The surface this binder covers is a stretch of β-strand, with its neighbouring loops and helices, on the circadian clock protein KaiB from an Omnitrophica bacterium. The binder is a 94-residue miniprotein. All structures and binding effects described here are computed, and none has been measured.

The target, possibly one domain of the full protein: MSTKTMDTTRFQLTLYIAGESSTSEVAVANLKKIEEAFGEEVSVQVLDIEADPEIAERDGINISPTLVRNQPLPVRKLIGDLSNHEKVIKFLKKE

The starting binder: SARRVLDRFLRVLKGMSEELFKFLMKNLKDPFIQIEFYGGKVNVEQLKKSLEEVLEVVKKYEKEKGSSEKTKEMIKELKELIKEAEEEIKKENQ

Here is the predicted structure of the unmutated complex.
Amino acid sequence: MSTKTMDTTRFQLTLYIAGESSTSEVAVANLKKIEEAFGEEVSVQVLDIEADPEIAERDGINISPTLVRNQPLPVRKLIGDLSNHEKVIKFLKKE
Amino acid sequence: SARRVLDRFLRVLKGMSEELFKFLMKNLKDPFIQIEFYGGKVNVEQLKKSLEEVLEVVKKYEKEKGSSEKTKEMIKELKELIKEAEEEIKKENQ
């Protein structure tokens, strides 16, 4: 049995993509730049709903790319390729 | 319900052509569509704002690229969804 450590990072983000499409690649590249420019500790994961379609149903993701801020509450979803890093960061940091 | 409005909105977005979706991302005030959940429920006031922004951009697309049966159907659906979102907001305020 592996011990699972709770992620207590203030900002927790999940990006949902669908395969290796150009829009998925753009979103992943933008997310890396957003993470680098975030200015605070942020936990980031990328999940591919084409590789594991059950993730889409489990997490309620109907369209990709979708970035979800799971923490802090309230939960916020952004649909798009994340192309304006400053505006994305500003939105993610809203309480 | 607000959830039904959200599901239909997502269906409109999923049905967009790649050209229209890219046009949308370039022309939204913030280059993303936002959805907010409050206590596990859709924030319908935010959903209405997102619907209105998308509607305005699809109208702009029609002006620049010409009207089609698909864009006419999208505009009609988006207007209906905005009306339904308004009704849901009224229910929440009672």
């Amino acid at each position: 049995m592996s011990t699972k450590t709770m992620d207590t990072t203030r900002f927790q983000l999940t990006l949902y993509i669908a395969g290796e499409s150009s829009t998925s690649e753009v979103a992943v590249a933008n997310l890396k730049k957003i993470e680098e420019a975030f200015g605070e500790e942020v936990s980031v994961q990328v999940l591919d709903i084409e590789a594991d379609p059950e993730i889409a149903e489990r997490d309620g993701i109907n369209i990709s790319p979708t970035l979800v801020r799971n923490q802090p509450l309230p939960v916020r979803k952004l649909i798009g390729d994340l192309s304006n890093h400053e505006k994305v960061i500003k939105f993610l940091k809203k309480e | 319900s607000a959830r039904r409005v959200l599901d239909r909105f997502l269906r409109v977005l999923k049905g967009m052509s790649e050209e229209l979706f890219k046009f949308l991302m370039k022309n939204l005030k913030d280059p993303f569509i936002q959805i907010e959940f409050y206590g596990g429920k859709v924030n319908v006031e935010q959903l209405k704002k997102s619907l209105e922004e998308v509607l305005e951009v699809v109208k702009k697309y029609e002006k620049e690229k010409g009207s089609s049966e698909k864009t006419k159907e999208m505009i009609k659906e988006l207007k209906e969804l905005i009306k339904e979102a308004e009704e849901e907001i009224k229910k929440e305020n009672q």

Each mutant changes one binder residue in the best design so far, which at first is the starting binder.

What happens on changing glutamate 36 to histidine? This binder loop residue lies against the target's Pro74 and Arg76, forming a salt bridge with the arginine.

Prediction: The mutant scores about level with the starting binder, which stays in place. Histidine hydrogen-bonds to target Arg76 and rests against both it and Phe91. These contacts may make up for the lost charge pair.

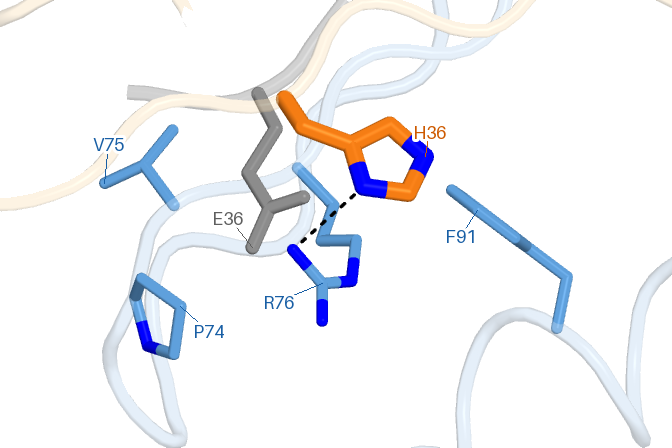
Glutamate 36 to histidine, with the old side chain in gray, the new one in orange and target Pro74, Val75, Arg76 and Phe91 in blue. The close-ups each come from a single predicted structure, whose polar contacts are dashed; the text counts only contacts that most of the models share.

How does phenylalanine 21 to leucine fare? The ring, on the binder's second helix, only grazes target Ile63 and Ile79.

Prediction: Binding is predicted to stay much the same, and the mutation is set aside. Leucine makes no lasting contact with the target, but there was probably little to lose.

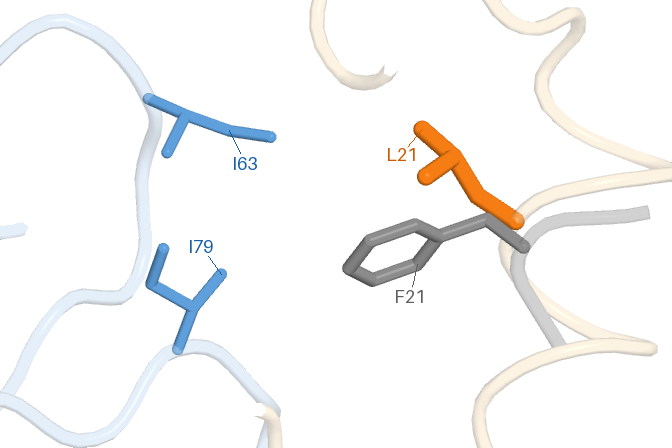
Phenylalanine 21 to leucine, near target Ile63 and Ile79.

What about phenylalanine 32 to glutamine? From a binder loop, the ring nestles among target Leu78, Lys87, Val88 and Phe91.

Prediction: This mutant scores on a par with the best design so far and is not kept. Glutamine sits differently, against target Leu78, Ile79, Gly80 and Leu82, and hydrogen-bonds to the backbone of Ser83. Elsewhere, binder Leu13 meets target Ile63, binder Gln34 meets target Leu78, and binder Glu36 pairs with target Lys94. The rearranged contacts may offset the missing ring.

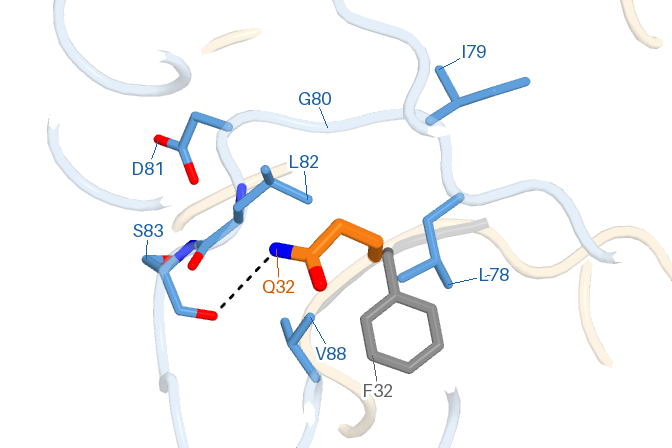
Phenylalanine 32 to glutamine, with target Leu78 through Ser83 and Val88.

What follows from changing isoleucine 33 to proline? This residue in the binder's first strand shares a backbone hydrogen bond with target Ile79.

Prediction: The mutation is predicted to diminish binding sharply and is rejected. No reliable bound arrangement emerges. Proline lacks an amide hydrogen and constrains the backbone, so its shape probably disrupts the pairing of binder and target strands.

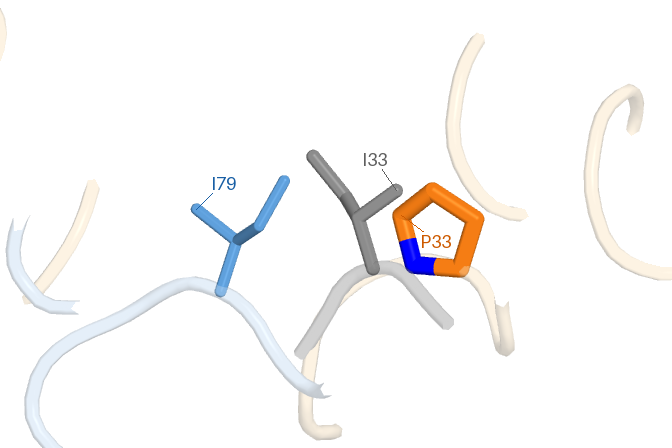
Isoleucine 33 to proline, beside target Ile79.

What does glutamine 34 to alanine do? The glutamine, in the same binder strand, leans on target Phe91.

Prediction: It is predicted to boost binding, and this mutant becomes the best design so far. Alanine still touches target Phe91, while binder Leu10 gains contact with target Ile63. A methyl group may suit the aromatic neighbour better than a long, flexible polar chain, letting the two proteins settle together.

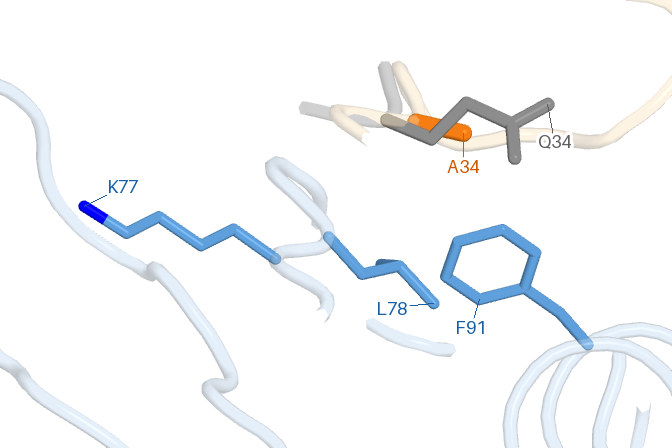
Glutamine 34 to alanine, with target Lys77, Leu78 and Phe91.

With Ala34 in place, what comes of methionine 25 to isoleucine? The methionine extends from the binder's second helix onto target Gly80.

Prediction: The mutant scores far above the best design so far and takes its place. Isoleucine covers the same Gly80, so no new partner explains the gain. Glycine leaves the target's backbone exposed, and a compact, less flexible hydrophobic side chain may fit against it more snugly.

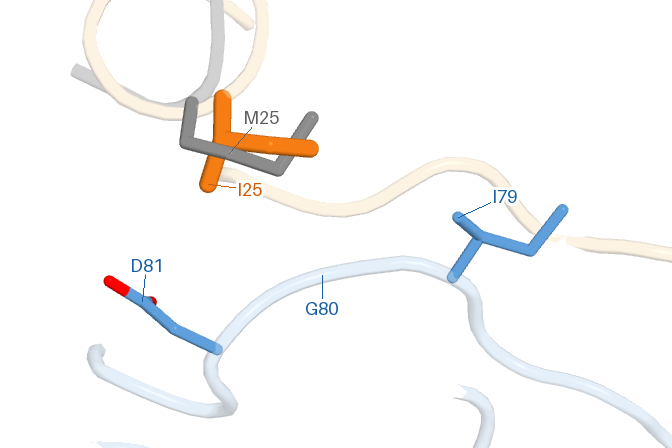
Methionine 25 to isoleucine, with target Ile79, Gly80 and Asp81.

The binder now carries Ile25 and Ala34. How does it respond to serine 50 to asparagine? This serine in the third helix has no persistent contact with the target.

Prediction: The mutation is predicted to diminish binding and is dropped. Asparagine makes no lasting contact either, so the interface offers no explanation. An effect on the binder's own fold is possible.

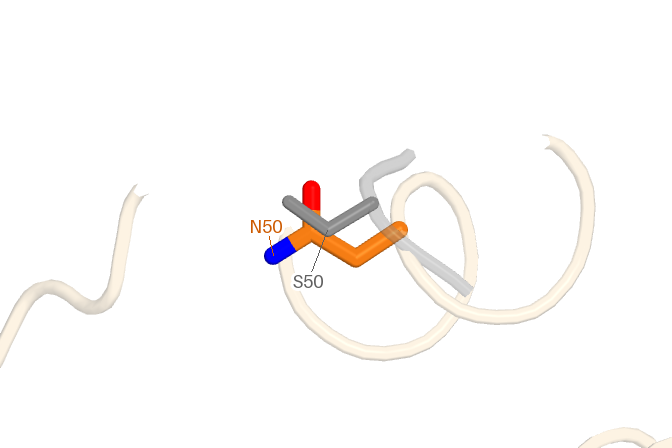
Serine 50 to asparagine, with no target residue near enough to show.

What is the effect of glutamate 36 to aspartate? In the current binder, the glutamate lies against target Phe91 and forms a salt bridge with Lys94.

Prediction: The mutant falls far below the best design so far and is discarded. Aspartate forms salt bridges with target Arg76 and Lys94 but no longer touches Phe91. Binder Leu10 leaves target Ile63, although binder Glu18 gains a hydrogen bond to target Ser22 and binder Phe21 reaches target Pro65. Since the uncharged histidine was tolerated earlier and did touch Phe91, reach may matter more here than charge.

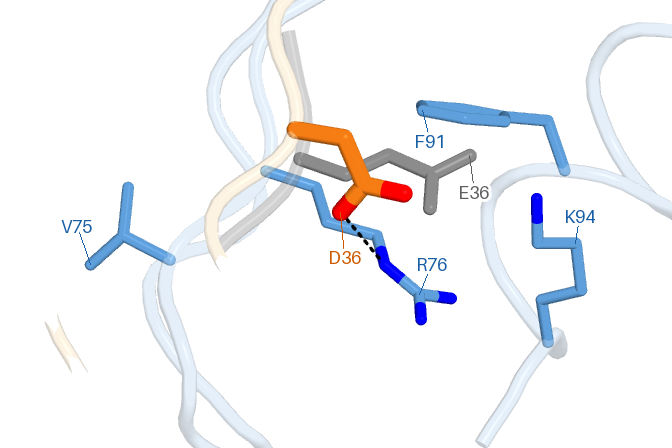
Glutamate 36 to aspartate, with target Val75, Arg76, Phe91 and Lys94.

What happens with arginine 3 to glutamate? The arginine, early in the binder's first helix, does not consistently touch the target.

Prediction: Predicted binding hardly moves, and the arginine stays. Glutamate also remains clear of the target, which is probably why reversing the charge matters so little.

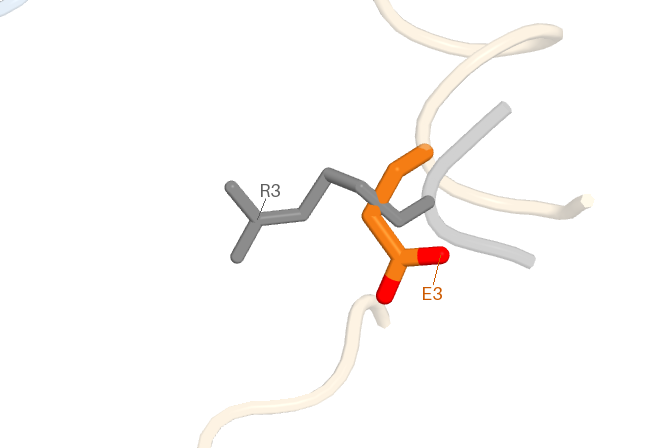
Arginine 3 to glutamate, with no target residue close enough to draw.

How about isoleucine 33 to tryptophan? The binder's isoleucine still pairs through its backbone with target Ile79.

Prediction: The mutant scores far below the best design so far and is rejected. As with proline, the complex cannot be modelled with confidence. Tryptophan keeps its amide hydrogen, so preserving that group is not enough. The position seems to need a side chain shaped like isoleucine, whose branching favors a strand and whose size may suit the available space.

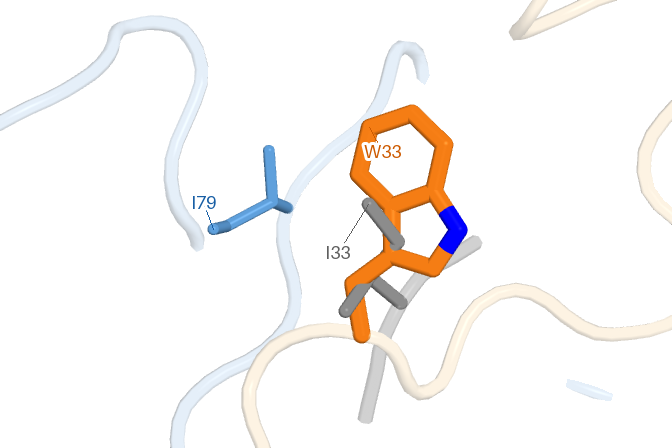
Isoleucine 33 to tryptophan, beside target Ile79.

What results from phenylalanine 32 to valine? The binder's ring still sits among target Leu78, Lys87, Val88 and Phe91.

Prediction: A large drop in binding is predicted, so phenylalanine stays. Of those partners, valine keeps only Leu78. Binder Lys22 also loses target Ser22 and Thr23, while binder Glu36 gains a salt bridge to target Arg76 and binder Tyr38 meets target Pro74. Valine is probably too small to fill the ring's place, and it cannot offer the side-chain hydrogen bond that glutamine made.

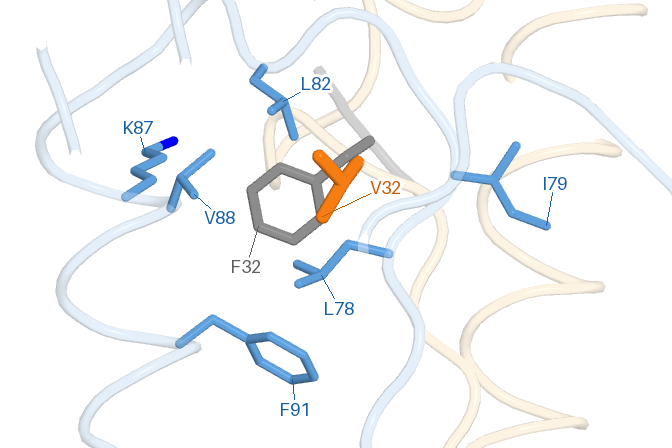
Phenylalanine 32 to valine, with target Leu78, Ile79, Leu82, Lys87, Val88 and Phe91.

What does proline 31 to glycine bring? The proline, in the loop leading into the binder's first strand, rests on target Asn84.

Prediction: This mutation is predicted to boost binding and is carried forward. Glycine has no lasting target contact, and binder Lys29 loses its backbone hydrogen bond to target Lys87, but binder Phe21 gains contact with target Pro65. A more flexible loop may help the neighbouring helix and strand seat themselves, though the contacts alone do not establish this.

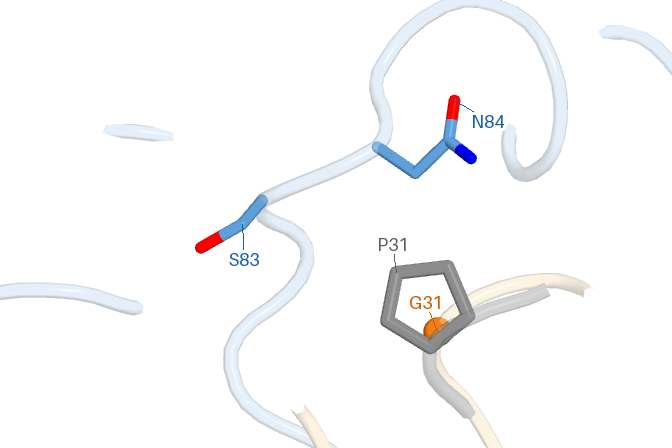
Proline 31 to glycine, near target Ser83 and Asn84.

With Gly31 joining Ile25 and Ala34, how does aspartate 30 to alanine fare? This binder loop residue lies against target Lys87 and forms a salt bridge with it.

Prediction: The mutant roughly ties with the best design so far and is not adopted. Alanine only brushes target Asn84 and Lys87. The salt bridge apparently adds little, as is common when water can readily surround both charges.

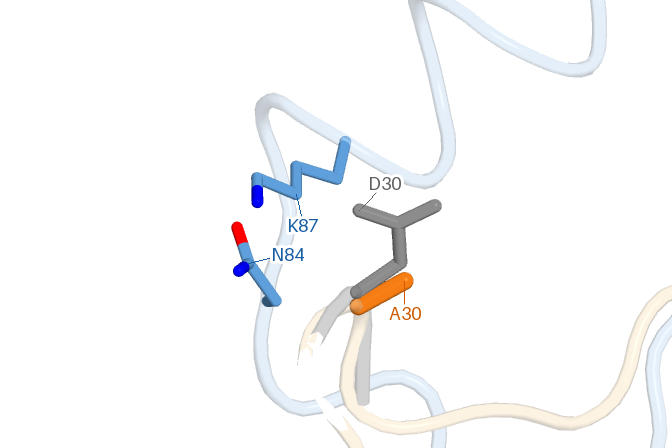
Aspartate 30 to alanine, with target Asn84 and Lys87.

What about lysine 29 to leucine? In the same binder loop, the lysine makes only glancing contact with target Asn84.

Prediction: No real change in binding is predicted, and lysine is retained. Leucine skims target Asn84 just as lightly, suggesting that neither side chain is close enough to contribute much.

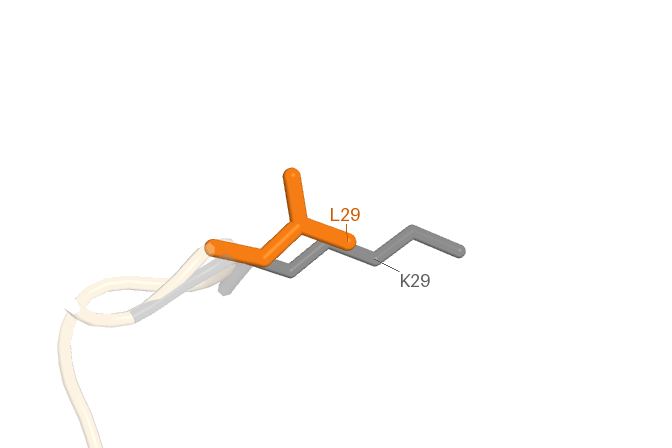
Lysine 29 to leucine, with no target residue within drawing range.

What comes of isoleucine 35 to threonine? This binder strand residue hydrogen-bonds to target Lys77, backbone to backbone, and presses its side chain against Ile79.

Prediction: The mutation is predicted to diminish binding greatly and is not kept. The backbone bond survives, but the contact with target Ile79 disappears. Threonine is branched like isoleucine but smaller and polar, so the loss probably reflects poorer hydrophobic packing across the paired strands.

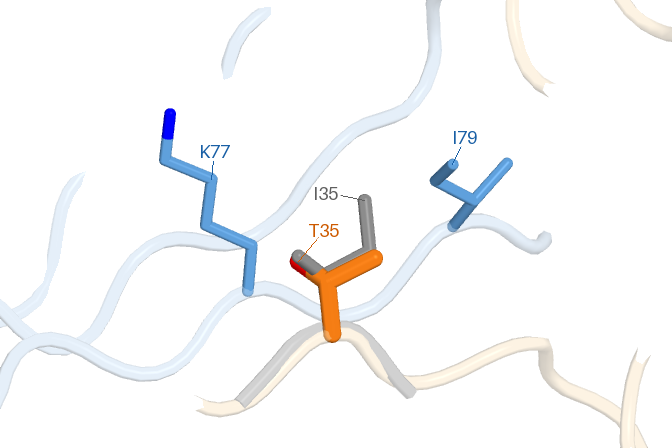
Isoleucine 35 to threonine, with target Lys77 and Ile79.

How does the binder respond to phenylalanine 32 to leucine? The ring's target partners remain Leu78, Lys87, Val88 and Phe91.

Prediction: The mutant scores far below the best design so far, which stands. Leucine touches target Leu78 and Val88 but misses Lys87 and Phe91. Hydrophobicity alone seems insufficient without the ring's reach and flat face. Glutamine may have escaped this penalty by finding other contacts, though it was tried in the starting binder, which limits the comparison.

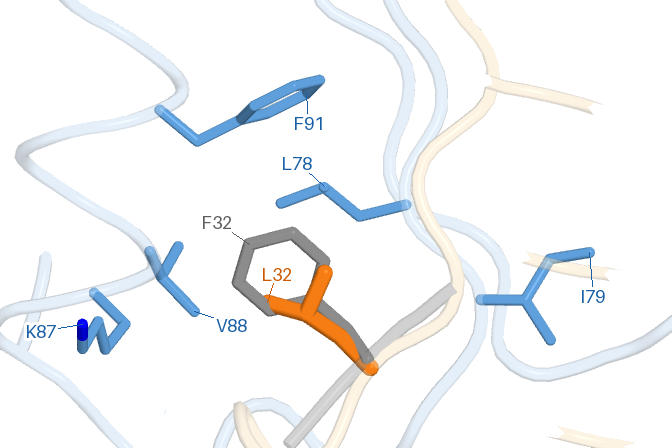
Phenylalanine 32 to leucine, with target Leu78, Ile79, Lys87, Val88 and Phe91.

What happens on changing phenylalanine 21 to alanine? By now this binder residue lies against target Pro65 and Ile79.

Prediction: Binding is predicted to be about unchanged, and the mutation is left out. Alanine touches target Ile63, while binder Ile25 picks up target Thr23, Pro65 and Asp81. The helix may shift to compensate. Together with the leucine mutant, this suggests the ring is dispensable here.

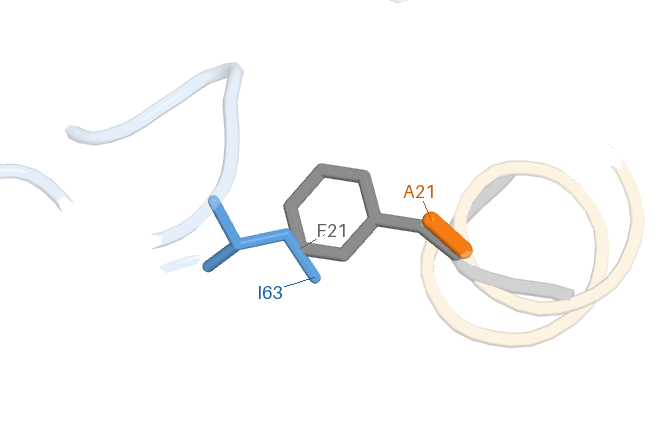
Phenylalanine 21 to alanine near target Ile63, with the old binder superimposed on the new pose.

The best design overall combines glutamine 34 to alanine, methionine 25 to isoleucine and proline 31 to glycine. It scores far above the starting binder, and its interface is modelled with confidence.

Its sequence: SARRVLDRFLRVLKGMSEELFKFLIKNLKDGFIAIEFYGGKVNVEQLKKSLEEVLEVVKKYEKEKGSSEKTKEMIKELKELIKEAEEEIKKENQ

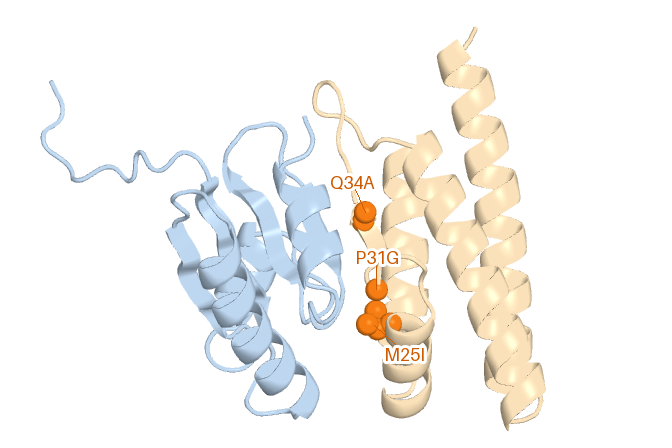
The whole final complex, with the target in pale blue, the binder in pale orange and the side chains that differ from the start as orange spheres.

For this target, the predictions favor a binder strand that pairs with the target's, joining binder Ile33 to target Ile79 and binder Ile35 to target Lys77 through the backbone. Both positions do best with branched, hydrophobic isoleucine. Around the strand, they favor phenylalanine at binder position 32 to span target Leu78, Lys87, Val88 and Phe91, a small alanine at 34 against target Phe91, and a side chain at 36 long enough to reach that same ring, such as glutamate, which also pairs with target Lys94. A compact isoleucine at binder position 25 suits target Gly80, and flexible glycine is preferred to proline at 31.

Binder positions 3, 21, 29 and 30 tolerate the mutations tried. The predictions argue against proline or tryptophan at 33, threonine at 35, valine or leucine at 32, aspartate at 36 and, for unclear reasons, asparagine at 50. On the whole, they favor strand pairing and closely fitted hydrophobic side chains over additional salt bridges.